Client: The target is a bacterial bAvd-like domain-containing protein: MKKQELPIIQKTYDLIKWYVPILNRLPRHHRFQLGDRMVSELYGLLESLIAVRYQQQKVPQLKALNVRLDLLRYQTRLLLDFELVSIDRYRYASEQINGVGIDLGGWLKQQLTLGS

The starting nanobody, numbered sequentially, is: QVQLVESGGGLVQAGGSLRLSCAASGSTISDYEIGWYRQAPGKQRELVAVITPNGKASYADSVEGRSTISSDNAKNTVYLQLSSLKPEDTAVYYCNALPVGYIYYGGNSSYWGQGTQVTVSS

Backbone model:
């Protein structure tokens, strides 16, 4: 039975389902350096978002996640620069990452308001 | 936050050329990656070209060799030059601004202009 998820967790889960298979099919020499780093970042993002739900002090974790999203944006741009993904895949990934970033910013704003 | 206005569309004969403009206001285009899309009647919107803030361009296969995307930061404008136009290029052309850094609260994942019509007659 499926429960209603937080939008940010659903977006991140869907991004992983889409992105990880692409990263796992990169040419070998890019896969071990860039691909594996990106897969680890994606799984880590989901794990940290789930963990934040159970923390009393959420602001430090939410700020750290914003930095990790920015790292993922740069890694996504490297895929395009190395000609490892199509322009369509690059643009889609970038839009999905920004969508997660918007929700993260909203969650952080909510927590900062509560802490005042 | 950024507002985009496309211009330069119109009616042109096959084999002709057009230069489309995407003028930005409210923010500098250097904070965005700008993409041009097009949508023909009854079809899905498709990506045509992308330019990064540092000027790197990438093109869809359908327009490669027939298009050039460029930016002019001083005019806060991105251009799409289309040449060797075909009736199949008939569409509404949209520009889209994708933020390339920190996302401010309450923003969009990307921003759309209203579009400019390009019609290519045979």
């Amino acid at each position: 039975m499926k429960k209603q998820e937080l939008p940010i967790i659903q977006k991140t889960y869907d991004l992983i389902k889409w992105y990880v298979p692409i990263l796992n099919r990169l040419p070998r020499h890019h896969r071990f350096q860039l691909g594996d780093r990106m897969v680890s970042e994606l799984y880590g993002l989901l794990e940290s978002l789930i963990a934040v739900r159970y923390q009393q002090q959420k602001v430090p974790q939410l700020k750290a996640l914003n930095v990790r999203l920015d790292l993922l944006r740069y890694q996504t741009r490297l895929l395009l620069d190395f000609e490892l993904v199509s322009i369509d895949r690059y643009r889609y990934a970038s839009e999905q990452i920004n969508g997660v970033g918007i929700d993260l910013g909203g969650w952080l704003k909510q927590q900062l308001t509560l802490g005042s | 936050q950024v507002q985009l206005v496309e211009s330069g569309g119109g009616l042109v004969q096959a084999g002709g050329s057009l230069r489309l403009s995407c003028a930005a206001s409210g923010s500098t285009i250097s904070d965005y990656e700008i993409g041009w899309y097009r949508q023909a009647p009854g079809k899905q919107r498709e990506l045509v070209a992308v330019i990064t803030p540092n000027g790197k361009a990438s093109y869809a296969d359908s327009v490669e060799g027939r298009s050039t995307i460029s930016s002019d930061n001083a005019k806060n404008t991105v251009y799409l030059q289309l040449s060797s136009l075909k009736p199949e290029d008939t569409a509404v052309y949209y520009c889209n601004a994708l933020p390339v850094g920190y996302i401010y609260y309450g923003g969009n994942s990307s921003y759309w202009g209203q579009g400019t019509q390009v019609t290519v007659s045979s």

Consultant: All structures and binding effects here are predicted; none are measured.

Client: Binder E33, in CDR1, hydrogen-bonds to target Y90 and R91, packs against Y90 and forms a salt bridge with R91. Tell me whether E33→R affects binding.

Consultant: It seems to: predicted binding weakens sharply, and no reliable pose emerges. Placing a positive charge beside target R91 probably turns attraction into repulsion.

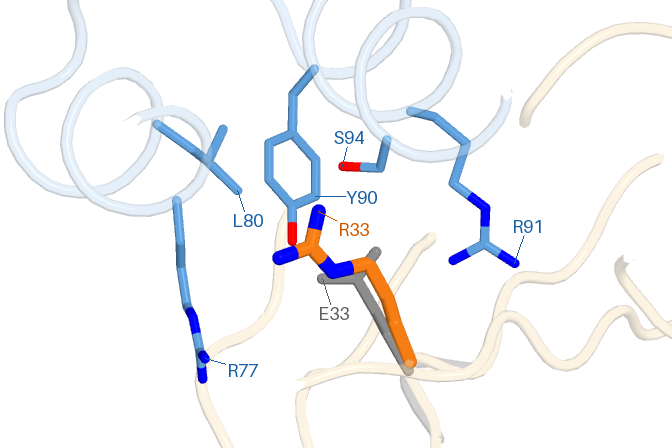
E33→R on the earlier design's pose near target Y90 and R91, with the old side chain gray, the new orange and target residues blue. Each close-up shows one of several predicted models, with close polar atoms joined by dashes; the text counts only contacts that most of the models share.

Client: In CDR3, Y102 rests against target N66, and G107 grazes target I102. Is it correct that Y102→M with G107→R outperforms the starting design?

Consultant: Incorrect; predicted performance is on par, so neither is kept. M102 only brushes target N66 and D70, and R107 still grazes I102. Both positions seem fairly tolerant.

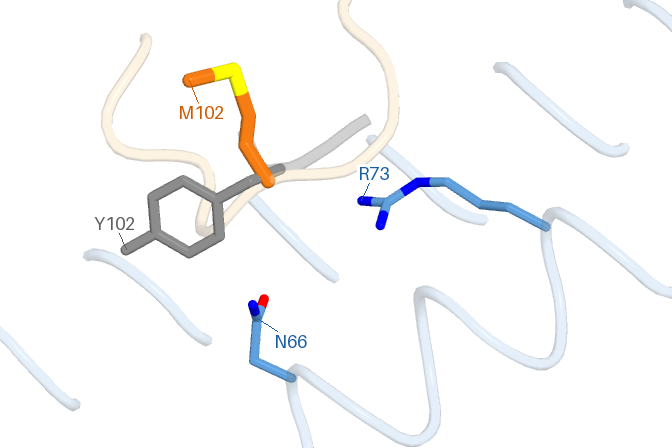
Y102→M near target N66 and R73.

Client: V50, in CDR2, packs against target I87. Does V50→L help or hurt?

Consultant: It helps in the prediction and is carried forward. Leucine reaches target Y90 as well as I87. Fuller hydrophobic packing probably outweighs the contacts that binder S109 and S110 lose with target N98 and E95.

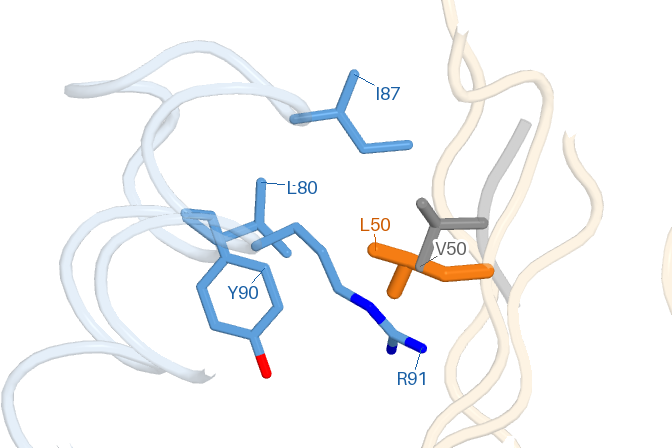
V50→L among target L80, I87, Y90 and R91.

Client: N54, in CDR2, has no lasting target contact. True or false: the N54→G variant binds less tightly than the best design so far.

Consultant: False; predicted binding is roughly equal, and N54 stays. Glycine makes no contact either, so little seems at stake here, although binder S109 regains its packing against target N98.

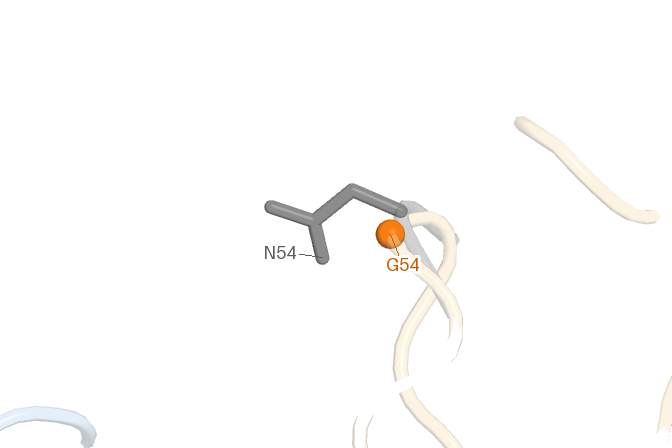
N54→G, with no target residue close enough to draw.

Client: L98, in CDR3, lies against target R91, S94 and E95. Claim: the L98→I variant is a better binder. Agree or disagree?

Consultant: Disagree; it is predicted to bind worse. Isoleucine keeps R91 and E95 but loses S94. Branching nearer the backbone may fit this helix surface less well, and gains elsewhere, including a salt bridge from binder E33 to target R77, don't compensate.

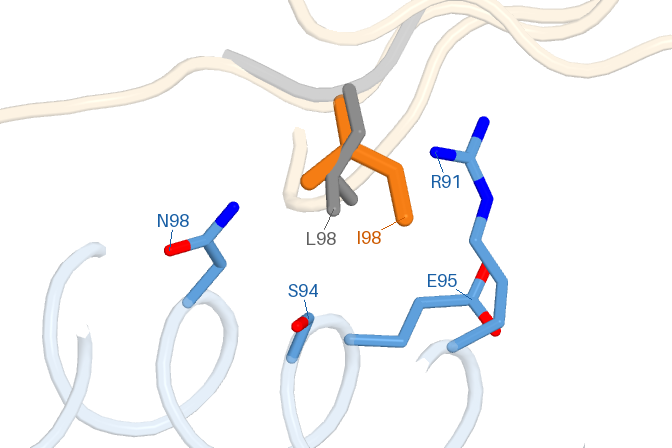
L98→I beside target R91, S94 and E95.

Client: S58, in CDR2, skims target L80 and I87. In CDR3, P99 makes a backbone hydrogen bond to target N98, and V100 has no stable contact. Tell me whether S58→A, P99→L and V100→S together affect binding.

Consultant: They seem to: predicted binding improves, and all three are kept. A58 packs against target L80, L99 retains the backbone bond, and S100 hydrogen-bonds to target R77, though binder K56 loses its salt bridge to target D81. A nonpolar group by leucine and a hydroxyl by arginine both make sense, but neither can be credited alone.

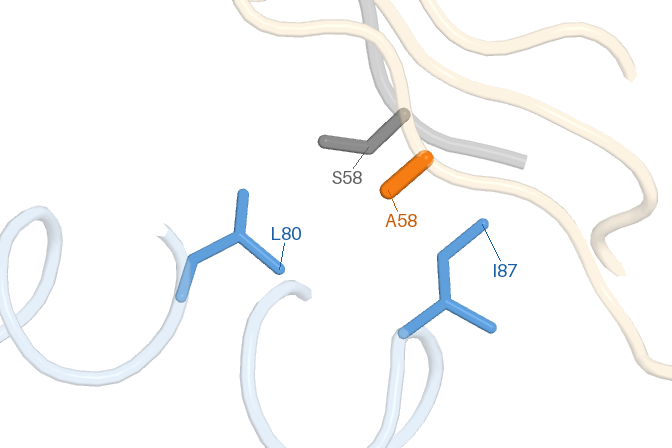
S58→A beside target L80 and I87.

Client: Y105, in CDR3, packs against target G105, L108 and K109. Is it correct that Y105→G outperforms the best design so far?

Consultant: Correct; it does in the prediction, and is retained. The glycine only brushes target G105, G106 and K109, while binder P53 now meets target R77. Losing packing doesn't explain a gain; perhaps removing the ring lets the binder settle better.

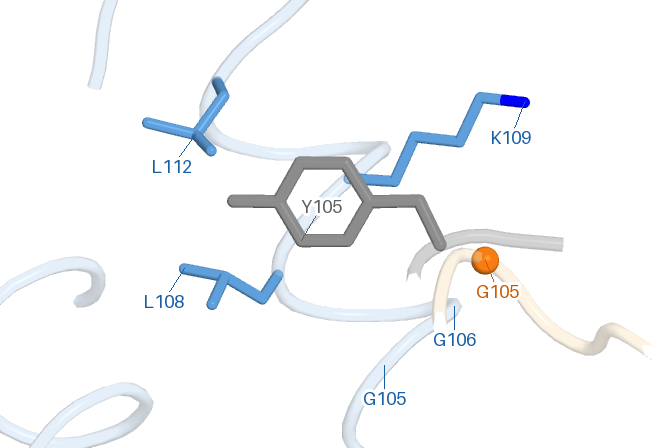
Y105→G near target G105, L108 and K109.

Client: A58 sits against target L80. Does A58→L help or hurt?

Consultant: It hurts predicted binding badly. Leucine touches target L80 and I87, but binder P53 and S100 lose target R77, and E33 loses packing against target R91. Although the K56 salt bridge returns, the extra bulk seems to shift the binder unfavorably.

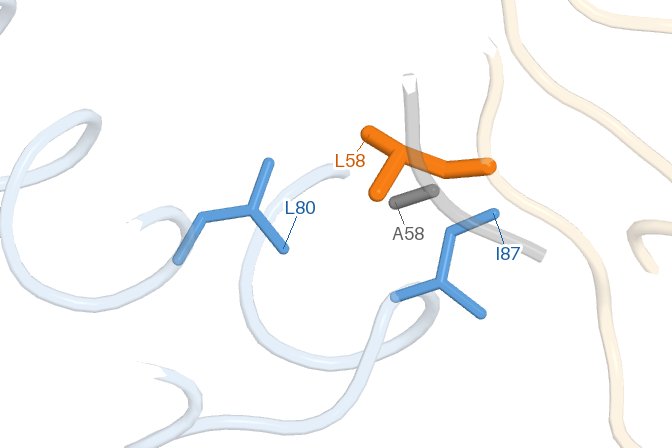
A58→L beside target L80 and I87.

Client: G35, in CDR1, is just within reach of target R91. True or false: the G35→E variant binds less tightly than the best design so far.

Consultant: True, far less tightly by prediction. E35 packs against R91 and forms a salt bridge, but binder E33 and N96 lose their own salt bridge and hydrogen bond to it. The glutamate probably crowds an arginine that already has partners.

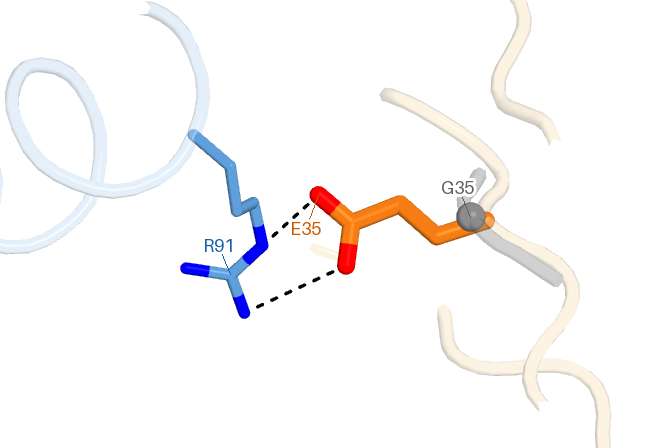
G35→E beside target R91.

Client: I34, in CDR1, grazes target R91; L50 packs against target I87 and Y90; and binder G105 skims target G105, G106 and K109. Claim: I34→L, L50→F and G105→N make a better binder. Agree or disagree?

Consultant: Disagree; predicted binding is much worse. L34 and N105 make no lasting contact. F50 adds target L80 and R91, but binder E33, P53 and A58 each lose packing. The ring may be too large, though the mutations can't be separated.

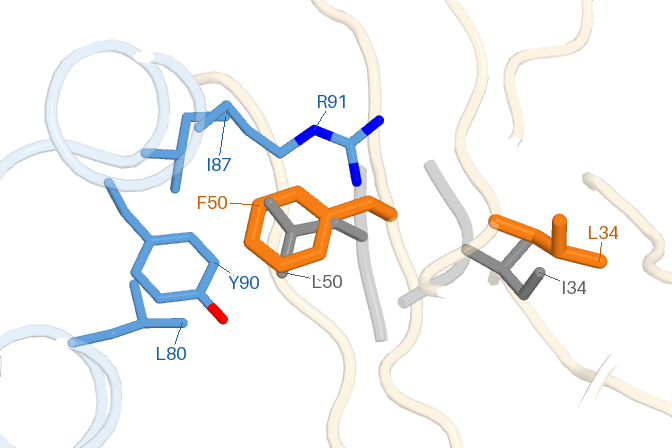
L50→F and I34→L near target L80, I87, Y90 and R91.

Client: Besides L50 on target I87 and Y90, CDR3 has S100 hydrogen-bonded to target R77 and S109 against target N98. Tell me whether L50→A, S100→G and S109→T affect binding.

Consultant: They seem to: predicted binding weakens greatly, with no dependable pose. Alanine would leave a hydrophobic gap and glycine removes the hydroxyl, but the blame can't be apportioned among the three.

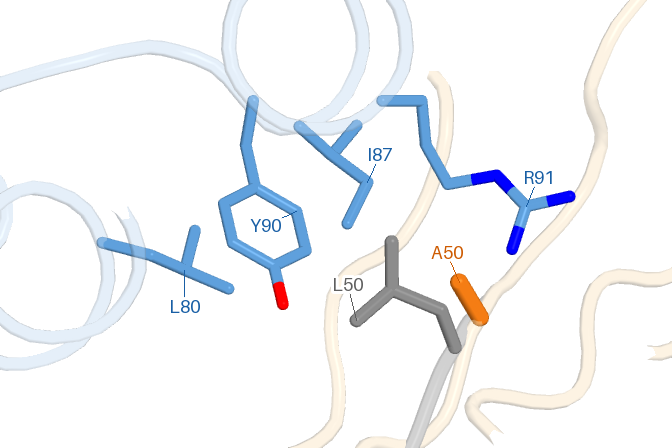
L50→A among target L80, I87, Y90 and R91.

Client: T52, in CDR2, packs against target Y90, and I103, in CDR3, against target N98, G101 and I102. Is it correct that T52→A with I103→R outperforms the best design so far?

Consultant: Incorrect; it is predicted to underperform. A52 merely grazes target R77, and R103 target G101. Either loss of packing could be responsible: alanine is short, and charged arginine is a poor match for a largely nonpolar patch.

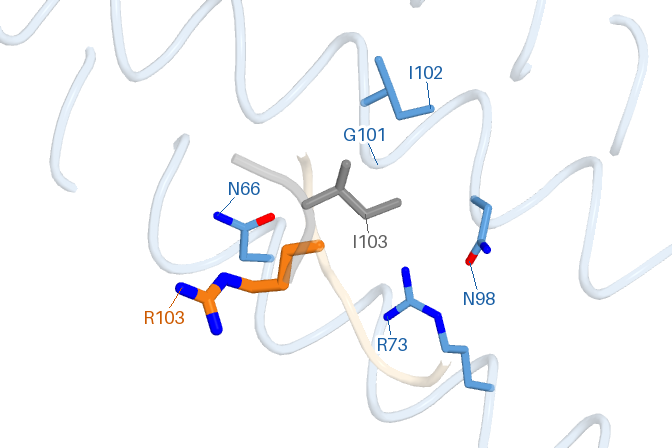
I103→R near target N98, G101 and I102.

Client: L99 hydrogen-bonds to target N98 through the backbone. Does L99→G help or hurt?

Consultant: It hurts, according to the prediction. The bond survives and binder L98 picks up target N98, but I103 loses its packing against target N98, G101 and I102. Glycine probably loosens a loop that proline or leucine holds in shape.

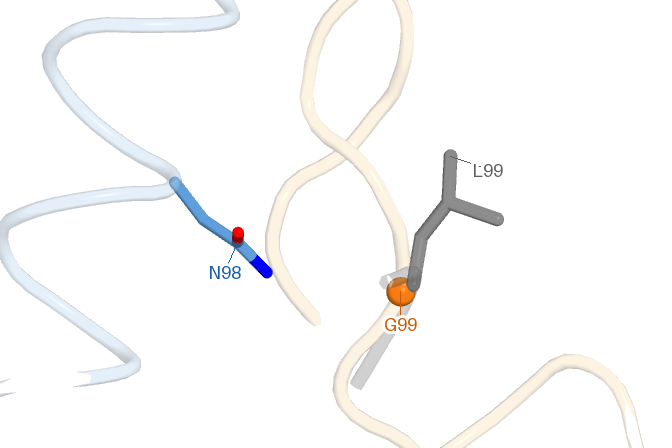
L99→G beside target N98.

Client: L50 touches target I87 and Y90, T52 target Y90, and I103 the patch around target I102. True or false: the variant with L50→E, T52→V and I103→W binds less tightly.

Consultant: True; predicted binding is far weaker, and no convincing pose forms. A buried charge at 50 or tryptophan's bulk at 103 could be responsible, but this variant can't say which mutation matters.

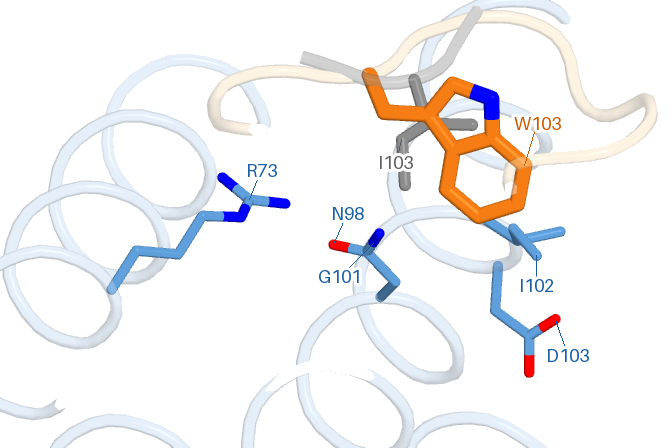
I103→W on the earlier design's pose, near target N98, G101 and I102.

Client: Take L50→E alone, replacing the leucine against target I87 and Y90. Claim: it makes a better binder. Agree or disagree?

Consultant: Disagree; it is predicted to bind far worse, again without a trustworthy pose. Burying a carboxylate against hydrophobic side chains is probably too costly. This mutation is enough to account for the previous result, leaving T52→V and I103→W unjudged.

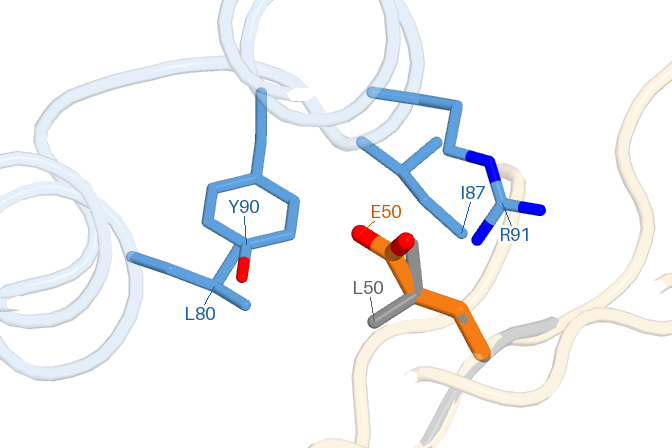
L50→E on the earlier design's pose, near target I87 and Y90.

Client: E33 hydrogen-bonds to target Y90, packs against Y90 and R91, and forms a salt bridge with R91. P53, in CDR2, rests on target R77. Tell me whether E33→D with P53→V affects binding.

Consultant: It seems to: predicted binding improves, and both are kept. D33 retains the Y90 contacts but gives up R91, while V53 still packs against R77. The contacts don't explain the gain or show which mutation supplies it, but that salt bridge appears dispensable.

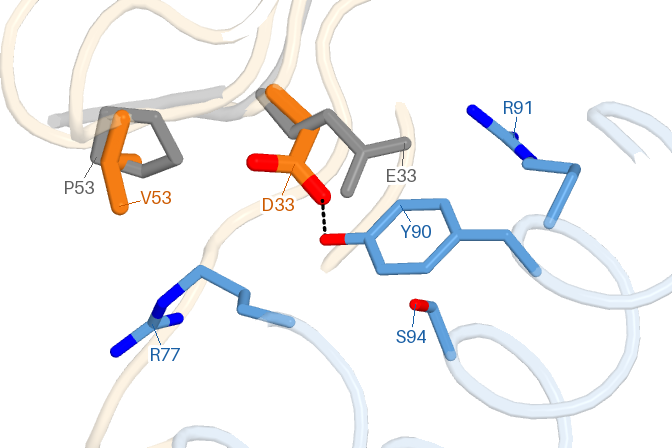
E33→D and P53→V near target R77, Y90 and R91.

Client: A58 packs against target L80, I103 against target N98, G101 and I102, and G107 grazes I102. Is it correct that A58→V, I103→E and G107→D outperform the best design so far?

Consultant: Incorrect; the variant falls far short in the prediction. V58 adds target I87 but binder K56 loses target L80, E103 has no lasting contact, and D107 still grazes I102. Bulk at 58 and charge at 103 echo earlier losses, though neither is isolated here.

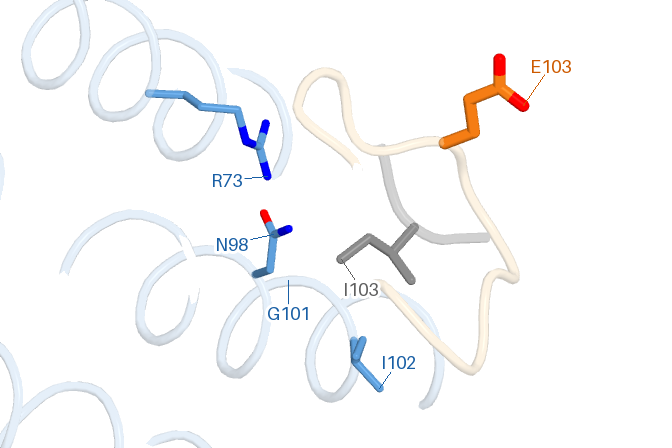
I103→E near target N98, G101 and I102.

Client: Which design is best overall?

Consultant: The one carrying E33→D, V50→L, P53→V, S58→A, P99→L, V100→S and Y105→G. It is predicted to bind far better than the start, with a confidently modelled interface: QVQLVESGGGLVQAGGSLRLSCAASGSTISDYDIGWYRQAPGKQRELVALITVNGKAAYADSVEGRSTISSDNAKNTVYLQLSSLKPEDTAVYYCNALLSGYIYGGGNSSYWGQGTQVTVSS

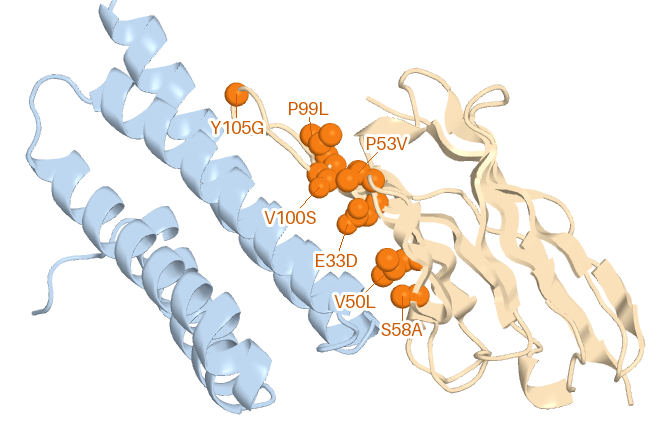
The final complex, target pale blue and binder pale orange, with side chains that differ from the start as orange spheres.

Client: What does this target want from a binder?

Consultant: The predictions favor well-fitted nonpolar side chains on its helices. Target L80, I87 and Y90 take leucine at binder positions 47 and 50 and a small residue such as alanine at 58, with T52 and an acidic residue at 33 against Y90. Target R91 takes hydrogen bonds from binder Y37 and N96, and target R77 is met by V53 and the hydroxyl of S100.

In CDR3, they favor leucine at 98 against target R91, S94 and E95, a residue at 99 that supports the loop, isoleucine at 103 against target N98, G101 and I102, and glycine over tyrosine at 105.

They disfavor arginine at 33, glutamate at 35 or 50, leucine at 58, isoleucine at 98 and glycine at 99. Charge at 103 and phenylalanine or alanine at 50 also look unfavorable, though only in combination with other mutations. An added contact is a poor bargain when it displaces those around it.